Biochemist: The target is a methyltransferase type 11 domain-containing protein.

Target sequence: MQRIKDTFLDRVEETLLLKGLEVLEIGCGDGSRSVAIAGRCKHLTAVEPDERKLKQAAARQIPNATFSVGSAEKLSLSDHVFDAVIFTLSFHHIAEDKMEMAIDEAVRVAQKLGHIIFLEPTEDGTFFDAEILFDACDGDERKEKRAAYKAMMSYTKLEAVREVDDETVLKFDSTEDFIESMGPQKNQNKVQEFLEKNAFTLRAGRRITLFRTRT

Starting binder: SRRERARATAERIMDRVQDAAYSSISREQRRRKYERLMNWAAQAYERHSGSSPEEDEEYEEEARQLFQELLRAPREEKRAILERIRELLGSAA

Predicted starting complex, target first:
Amino acid sequence: MQRIKDTFLDRVEETLLLKGLEVLEIGCGDGSRSVAIAGRCKHLTAVEPDERKLKQAAARQIPNATFSVGSAEKLSLSDHVFDAVIFTLSFHHIAEDKMEMAIDEAVRVAQKLGHIIFLEPTEDGTFFDAEILFDACDGDERKEKRAAYKAMMSYTKLEAVREVDDETVLKFDSTEDFIESMGPQKNQNKVQEFLEKNAFTLRAGRRITLFRTRT
Amino acid sequence: SRRERARATAERIMDRVQDAAYSSISREQRRRKYERLMNWAAQAYERHSGSSPEEDEEYEEEARQLFQELLRAPREEKRAILERIRELLGSAA
């Protein structure tokens, strides 16, 4: 499986240039996106609840990045530090009853009139179709995605500045590559026909939503 | 190679197990994710290991016990269980 393009930060910078900014990444995983974020900003702070993944992120030795253990709903960080706070494919994996707390923390640690940015998967594209049809990858997360979008759009201390869609493209060398990469749980006998119909190339829809804090 | 694919699959599954274990999701969401990952692991074991039906059943039972233990575990106990799951997933290679 191969990803062909990630336009996330280019789309962010259509509205907010990151040069010279203090940035927080929430849910950094093994730091794969942290490299690109740090390359554009003054300093990146990144938090991740999984210590093993955080160790992998720190091992990248990004000179202007600081990695620490943390959960979105309770950050061990000072008030009013960051010009931008970015959730990278992480917000829909927060339980609905904790989503407001996570946004409260993001707003608390953001500078006044700072930006809160969400990168989230959508329900569009043939990759999502495959997740549903085959119960593959993350499976059916429609409820979680919709709860995340509702939470960010209904939060009273955020003003929506911009929302754009992008996509990533995933290329598979074979039906076997898809099965091993995606772990389909049902309809496995239809995988090859589906991939052939799509030329072994699936599109994953994403939404990038930028907010400014009202305070 | 078959060994390289088995290792890559084990790493993908393990990555998602760690995500599910440490994410701020509900217990029911976590149970559902573990069930999916356990099934994926069992399928990968059958595909890569050259195993008998009896060995497949033993693998599935061991996986079920470890994922159940992980689901019950408080945060400070998860690391040890996750390493045991990592060892299980690596046995398919």

Structural biologist: Every structure and effect on binding discussed here is computed, not measured.

Biochemist: What does the binder edit M38L do?

Structural biologist: M38, in helix 2, makes no consistent target contact. The design ranks about the same, so the starting binder remains our template. Leucine also stays off the target, which probably explains the indifference.

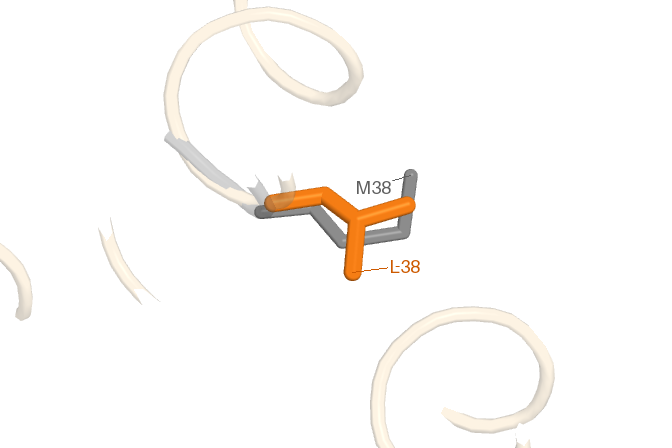
M38L, with the old side chain gray and the new one orange; target residues, blue in other close-ups, are too distant to appear. These views use one predicted model apiece and draw its polar contacts as dashes; the text counts only contacts that most of the models share.

Biochemist: And D19H, in helix 1?

Structural biologist: D19 forms a salt bridge with target K53. Predicted binding is essentially unchanged, and the template stays. Histidine instead hydrogen-bonds and packs with target H93, perhaps an even trade.

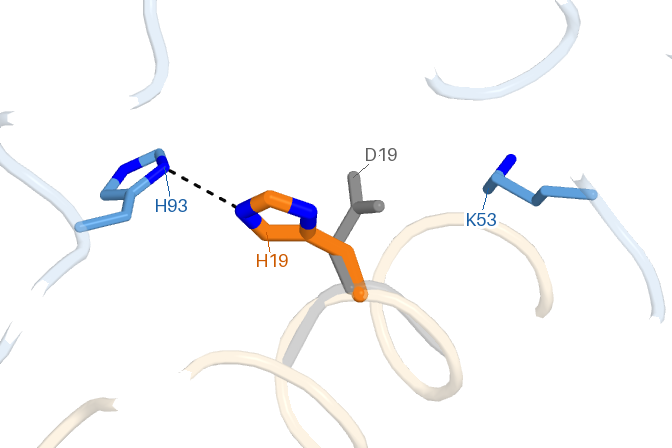
D19H with target K53 and H93.

Biochemist: What about S24E, in the loop after helix 1?

Structural biologist: S24 hydrogen-bonds to the target's E73, rests against I94 and pairs backbones with A95. The edit is predicted to weaken binding. Glutamate keeps the latter contacts and reaches target S71 and A72, but replaces the E73 bond with neighbouring negative charges, the likely cost.

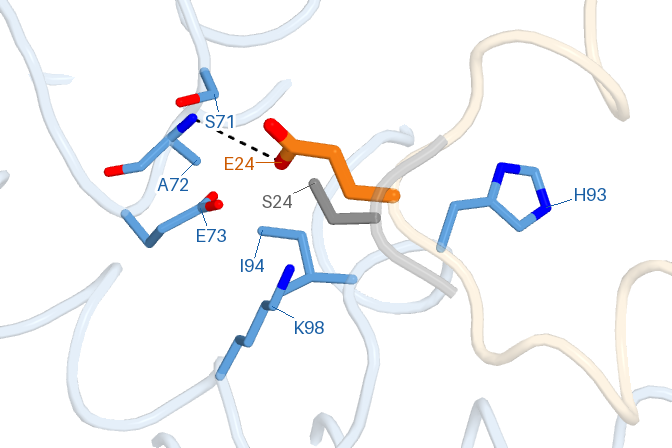
S24E with target S71, A72, E73 and I94.

Biochemist: Suppose K33W and R86Q come together?

Structural biologist: K33 in helix 2 forms a salt bridge with target E141, while R86 in helix 4 lies against target R52 despite their like charges. The predicted loss is large. The binder cannot be placed reliably, so losing the bridge is only a possible cause, and neither edit can be singled out.

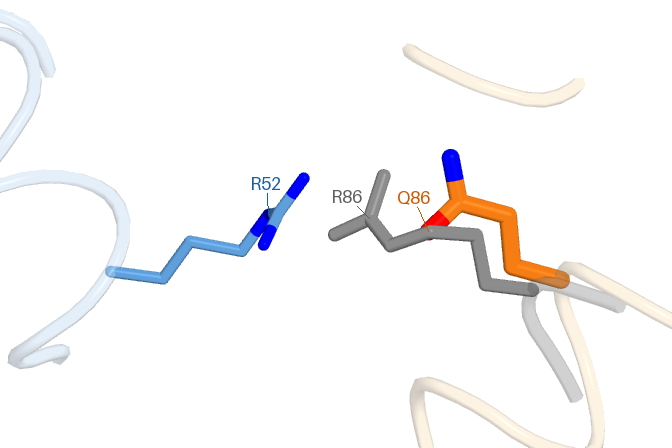
R86Q near target R52, with the variant overlaid on the template's pose.

Biochemist: How does Y22N fare?

Structural biologist: Y22, in helix 1, packs against target P49 and D50. This design ranks worse. Asparagine touches and hydrogen-bonds to D50 but leaves P49, and binder D15, Q18 and R75 lose hydrogen bonds. The broad aromatic ring probably helps seat this whole patch.

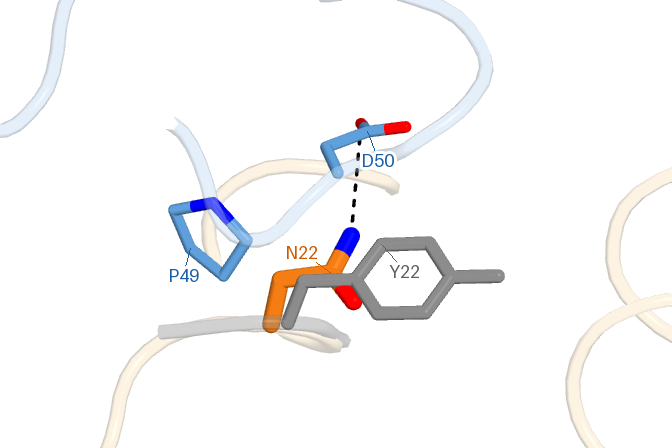
Y22N with target P49 and D50.

Biochemist: What happens with R5T?

Structural biologist: R5, early in helix 1, packs and forms salt bridges with target E176 and E180. The design ranks better and becomes the template. Threonine keeps only the E180 packing, while binder R12 gains a hydrogen bond to that residue's backbone. A shorter side chain may let the helix settle more favorably.

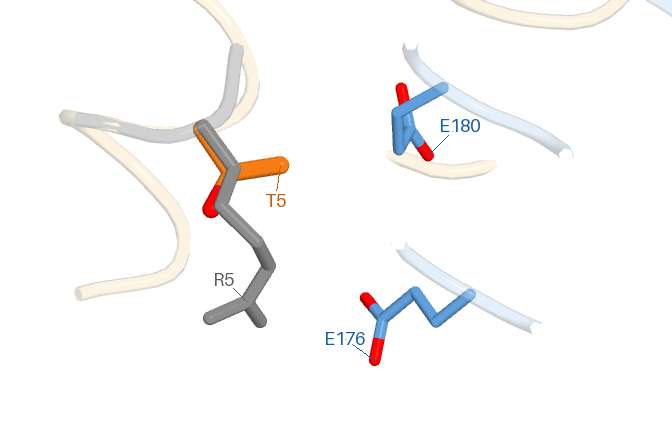
R5T with target E176 and E180.

Biochemist: And N39M with R75F?

Structural biologist: N39 in helix 2 grazes target Q185, and R75 in helix 4 hydrogen-bonds to the backbone of target P49. The pair ranks far worse, with no dependable binding geometry. Phenylalanine's side chain cannot donate that bond, which may matter, although methionine could also contribute.

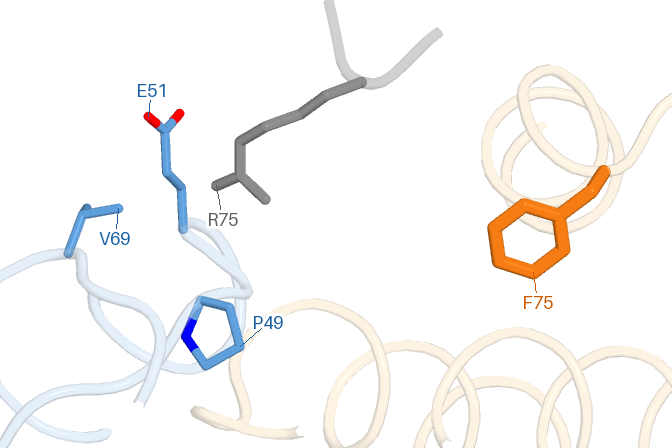
R75F overlaid on the template's pose, near target P49, E51 and V69.

Biochemist: What about Y22K plus R79H?

Structural biologist: Y22 covers target P49 and D50, and R79 in helix 4 forms a salt bridge with target E51. Together the edits are predicted to weaken binding greatly. Lysine touches only D50, histidine finds no lasting partner, and binder R12, D15 and Q18 lose hydrogen bonds. Losing the ring plausibly hurts again, but its share is unclear.

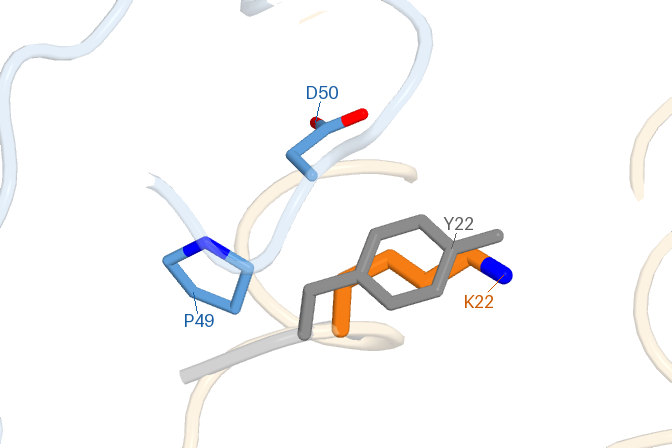
Y22K with target P49 and D50.

Biochemist: How does S24L compare with the template?

Structural biologist: Serine supplies the hydrogen bond to target E73, alongside its I94 and A95 contacts. Replacing it brings a large predicted loss. Leucine keeps the backbone pairing and packs against target E73, I94 and K98, while binder R12 loses its bond to target E180. As with glutamate, extra bulk apparently cannot replace a small hydroxyl bonded to E73.

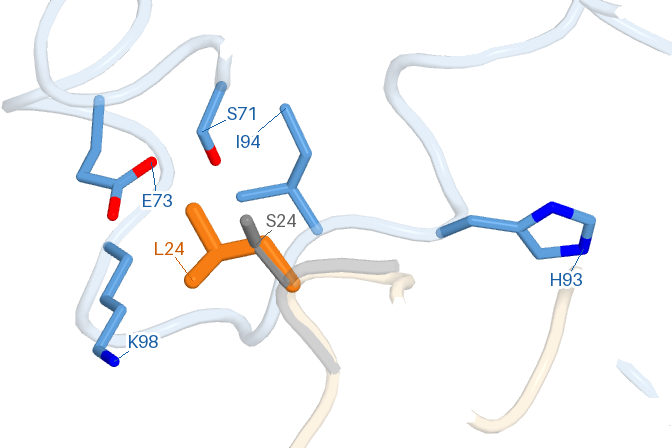
S24L with target E73, I94 and K98.

Biochemist: And Q18R, in helix 1?

Structural biologist: Q18 hydrogen-bonds to target D50. The ranking hardly moves, so glutamine stays. Arginine forms a salt bridge with D50 but also presses against the target's positive R52, so attraction and repulsion may cancel.

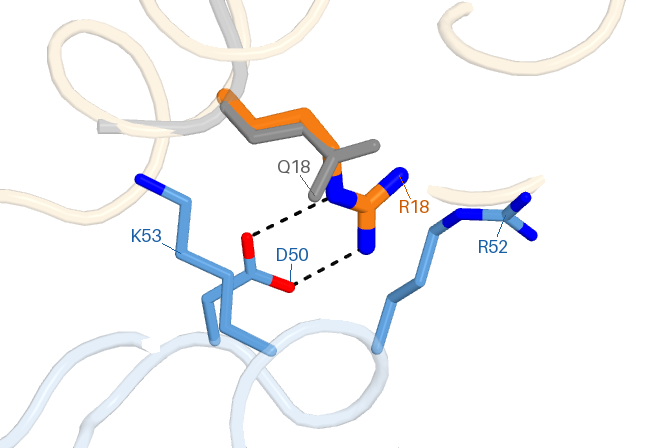
Q18R with target D50, R52 and K53.

Biochemist: What do I25M and Q29H do together?

Structural biologist: I25 in the loop leans on target H93, and Q29 in helix 2 hydrogen-bonds to target E144. The pair is predicted to strengthen binding and joins R5T in the template. M25 keeps the packing and adds a backbone-to-backbone bond with H93. H29 packs against target H93 and E144 and hydrogen-bonds to E141. Binder K33 also gains a salt bridge to target D138, and binder Q43 a hydrogen bond to target Q185. A closer fit around H93 may explain the gain, though the credit cannot be divided.

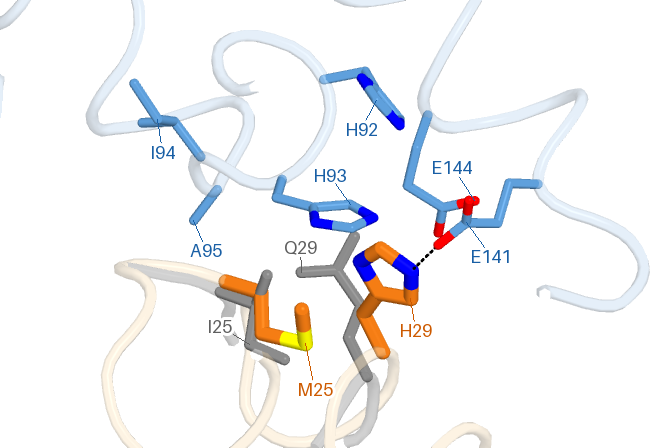
I25M and Q29H with target H93, E141 and E144.

Biochemist: Suppose Y22K is paired with S24A?

Structural biologist: Y22 still sits on target P49 and D50, while S24 bonds to target E73 and A95. This design ranks far worse. Lysine abandons P49, and alanine keeps the A95 backbone bond and touches target I94 but loses E73. Both losses echo earlier designs, so either or both could be responsible.

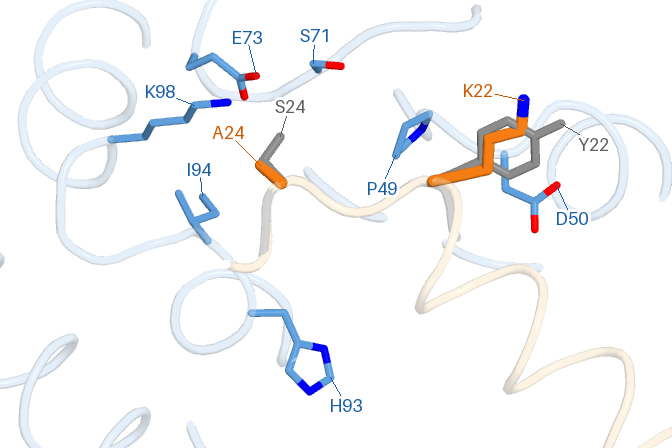
Y22K and S24A with target P49, D50, E73 and I94.

Biochemist: What about N39H?

Structural biologist: N39 only brushes target Q185. Predicted binding holds level, and the edit is not kept. Histidine makes similarly slight contact, suggesting that neither side chain contributes much.

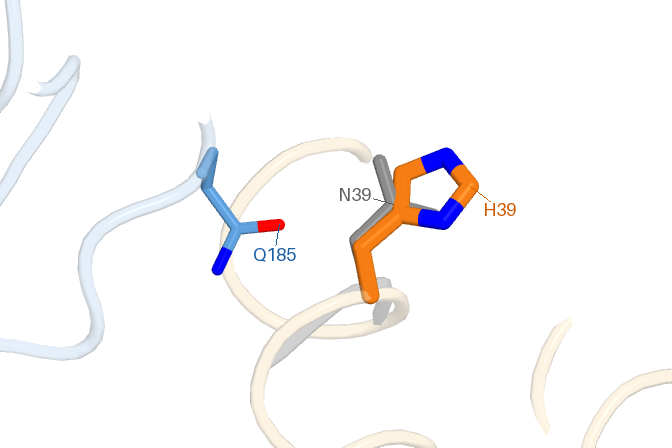
N39H with target Q185.

Biochemist: And D15N, in helix 1?

Structural biologist: D15 holds target K53 through a backbone hydrogen bond and a salt bridge. The design ranks about the same, leaving the template unchanged. Asparagine retains only the hydrogen bond, so the charge seems dispensable, perhaps because binder D19 also pairs with K53.

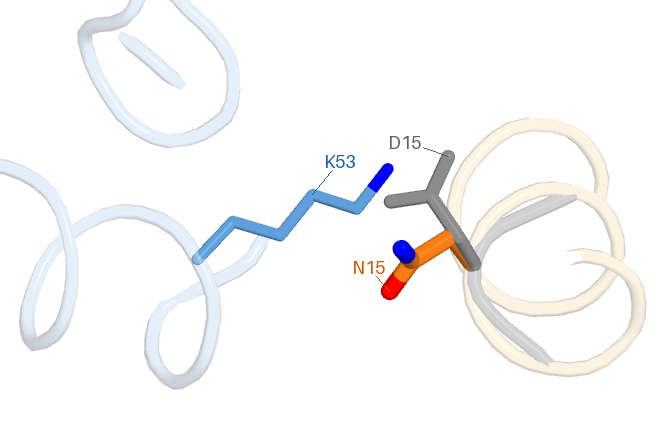
D15N with target K53.

Biochemist: Then what does D19A do?

Structural biologist: It removes D19's own bridge to target K53. There is no clear predicted gain or loss, and aspartate stays. Alanine merely skims target D50. Taken with D19H, this suggests the bridge is expendable, at least while binder D15 remains.

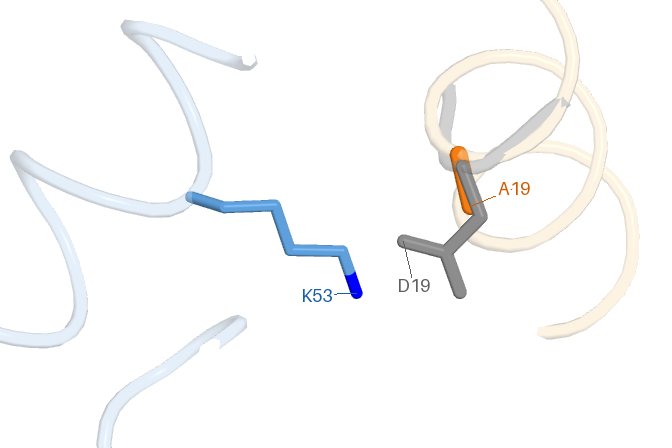
D19A with target K53.

Biochemist: How about W40Y, in helix 2?

Structural biologist: W40 lies across target S181, M182 and G183. The design ranks roughly level and is not adopted. Tyrosine packs against target E180, M182 and G183 and hydrogen-bonds to the E180 and S181 backbones. Binder R16 trades its bridge to target D138 for a bond to the S181 backbone. Either aromatic ring appears to suit this surface.

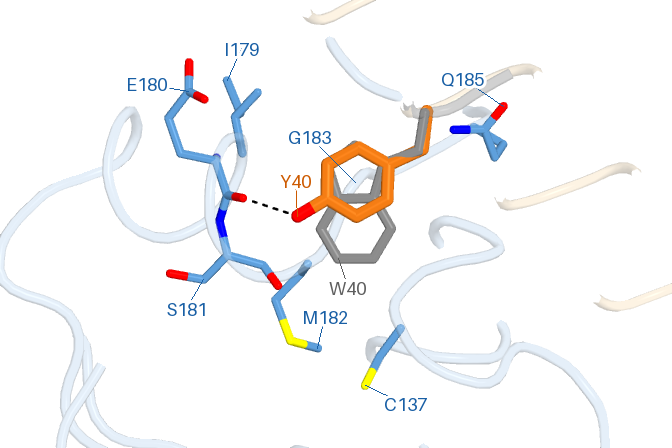
W40Y with target E180, S181, M182 and G183.

Biochemist: Which design is best overall?

Structural biologist: The template carrying R5T, I25M and Q29H, which ranks far better than the start and has a confidently predicted interface.

Its sequence: SRRETARATAERIMDRVQDAAYSSMSREHRRRKYERLMNWAAQAYERHSGSSPEEDEEYEEEARQLFQELLRAPREEKRAILERIRELLGSAA

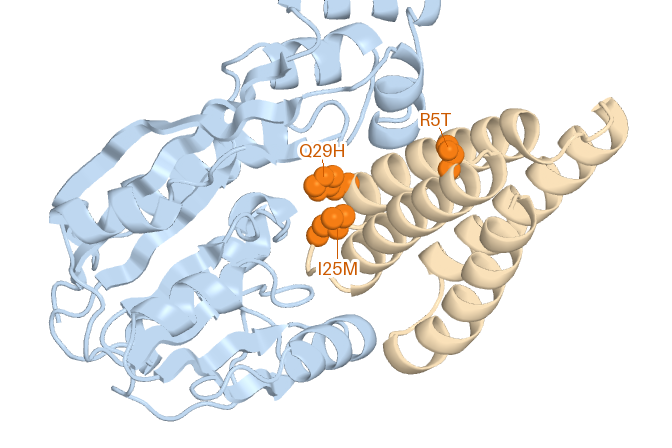
The final complex, with the target pale blue, the binder pale orange and the changed side chains as orange spheres.

Biochemist: So what does this target want from a binder?

Structural biologist: The predictions favor tyrosine at binder position 22, covering target P49 and D50, and a small hydrogen-bonding serine at 24, facing target E73. They also favor the short threonine at 5 beside target E180, and methionine at 25 together with histidine at 29 around target H93. Position 40 accepts either tryptophan or tyrosine.

Positive binder residues R16, R32, K33, R36 and R47 meet acidic target residues in the model, though no design isolates their value. Binder positions 15, 18, 19, 38 and 39 tolerate the single edits tried, and salt bridges alone are a poor guide to rank. The predictions argue against removing the ring at 22 or putting a bulky or acidic residue at 24. They also suggest caution in replacing K33 or R75, although that evidence comes only from paired edits.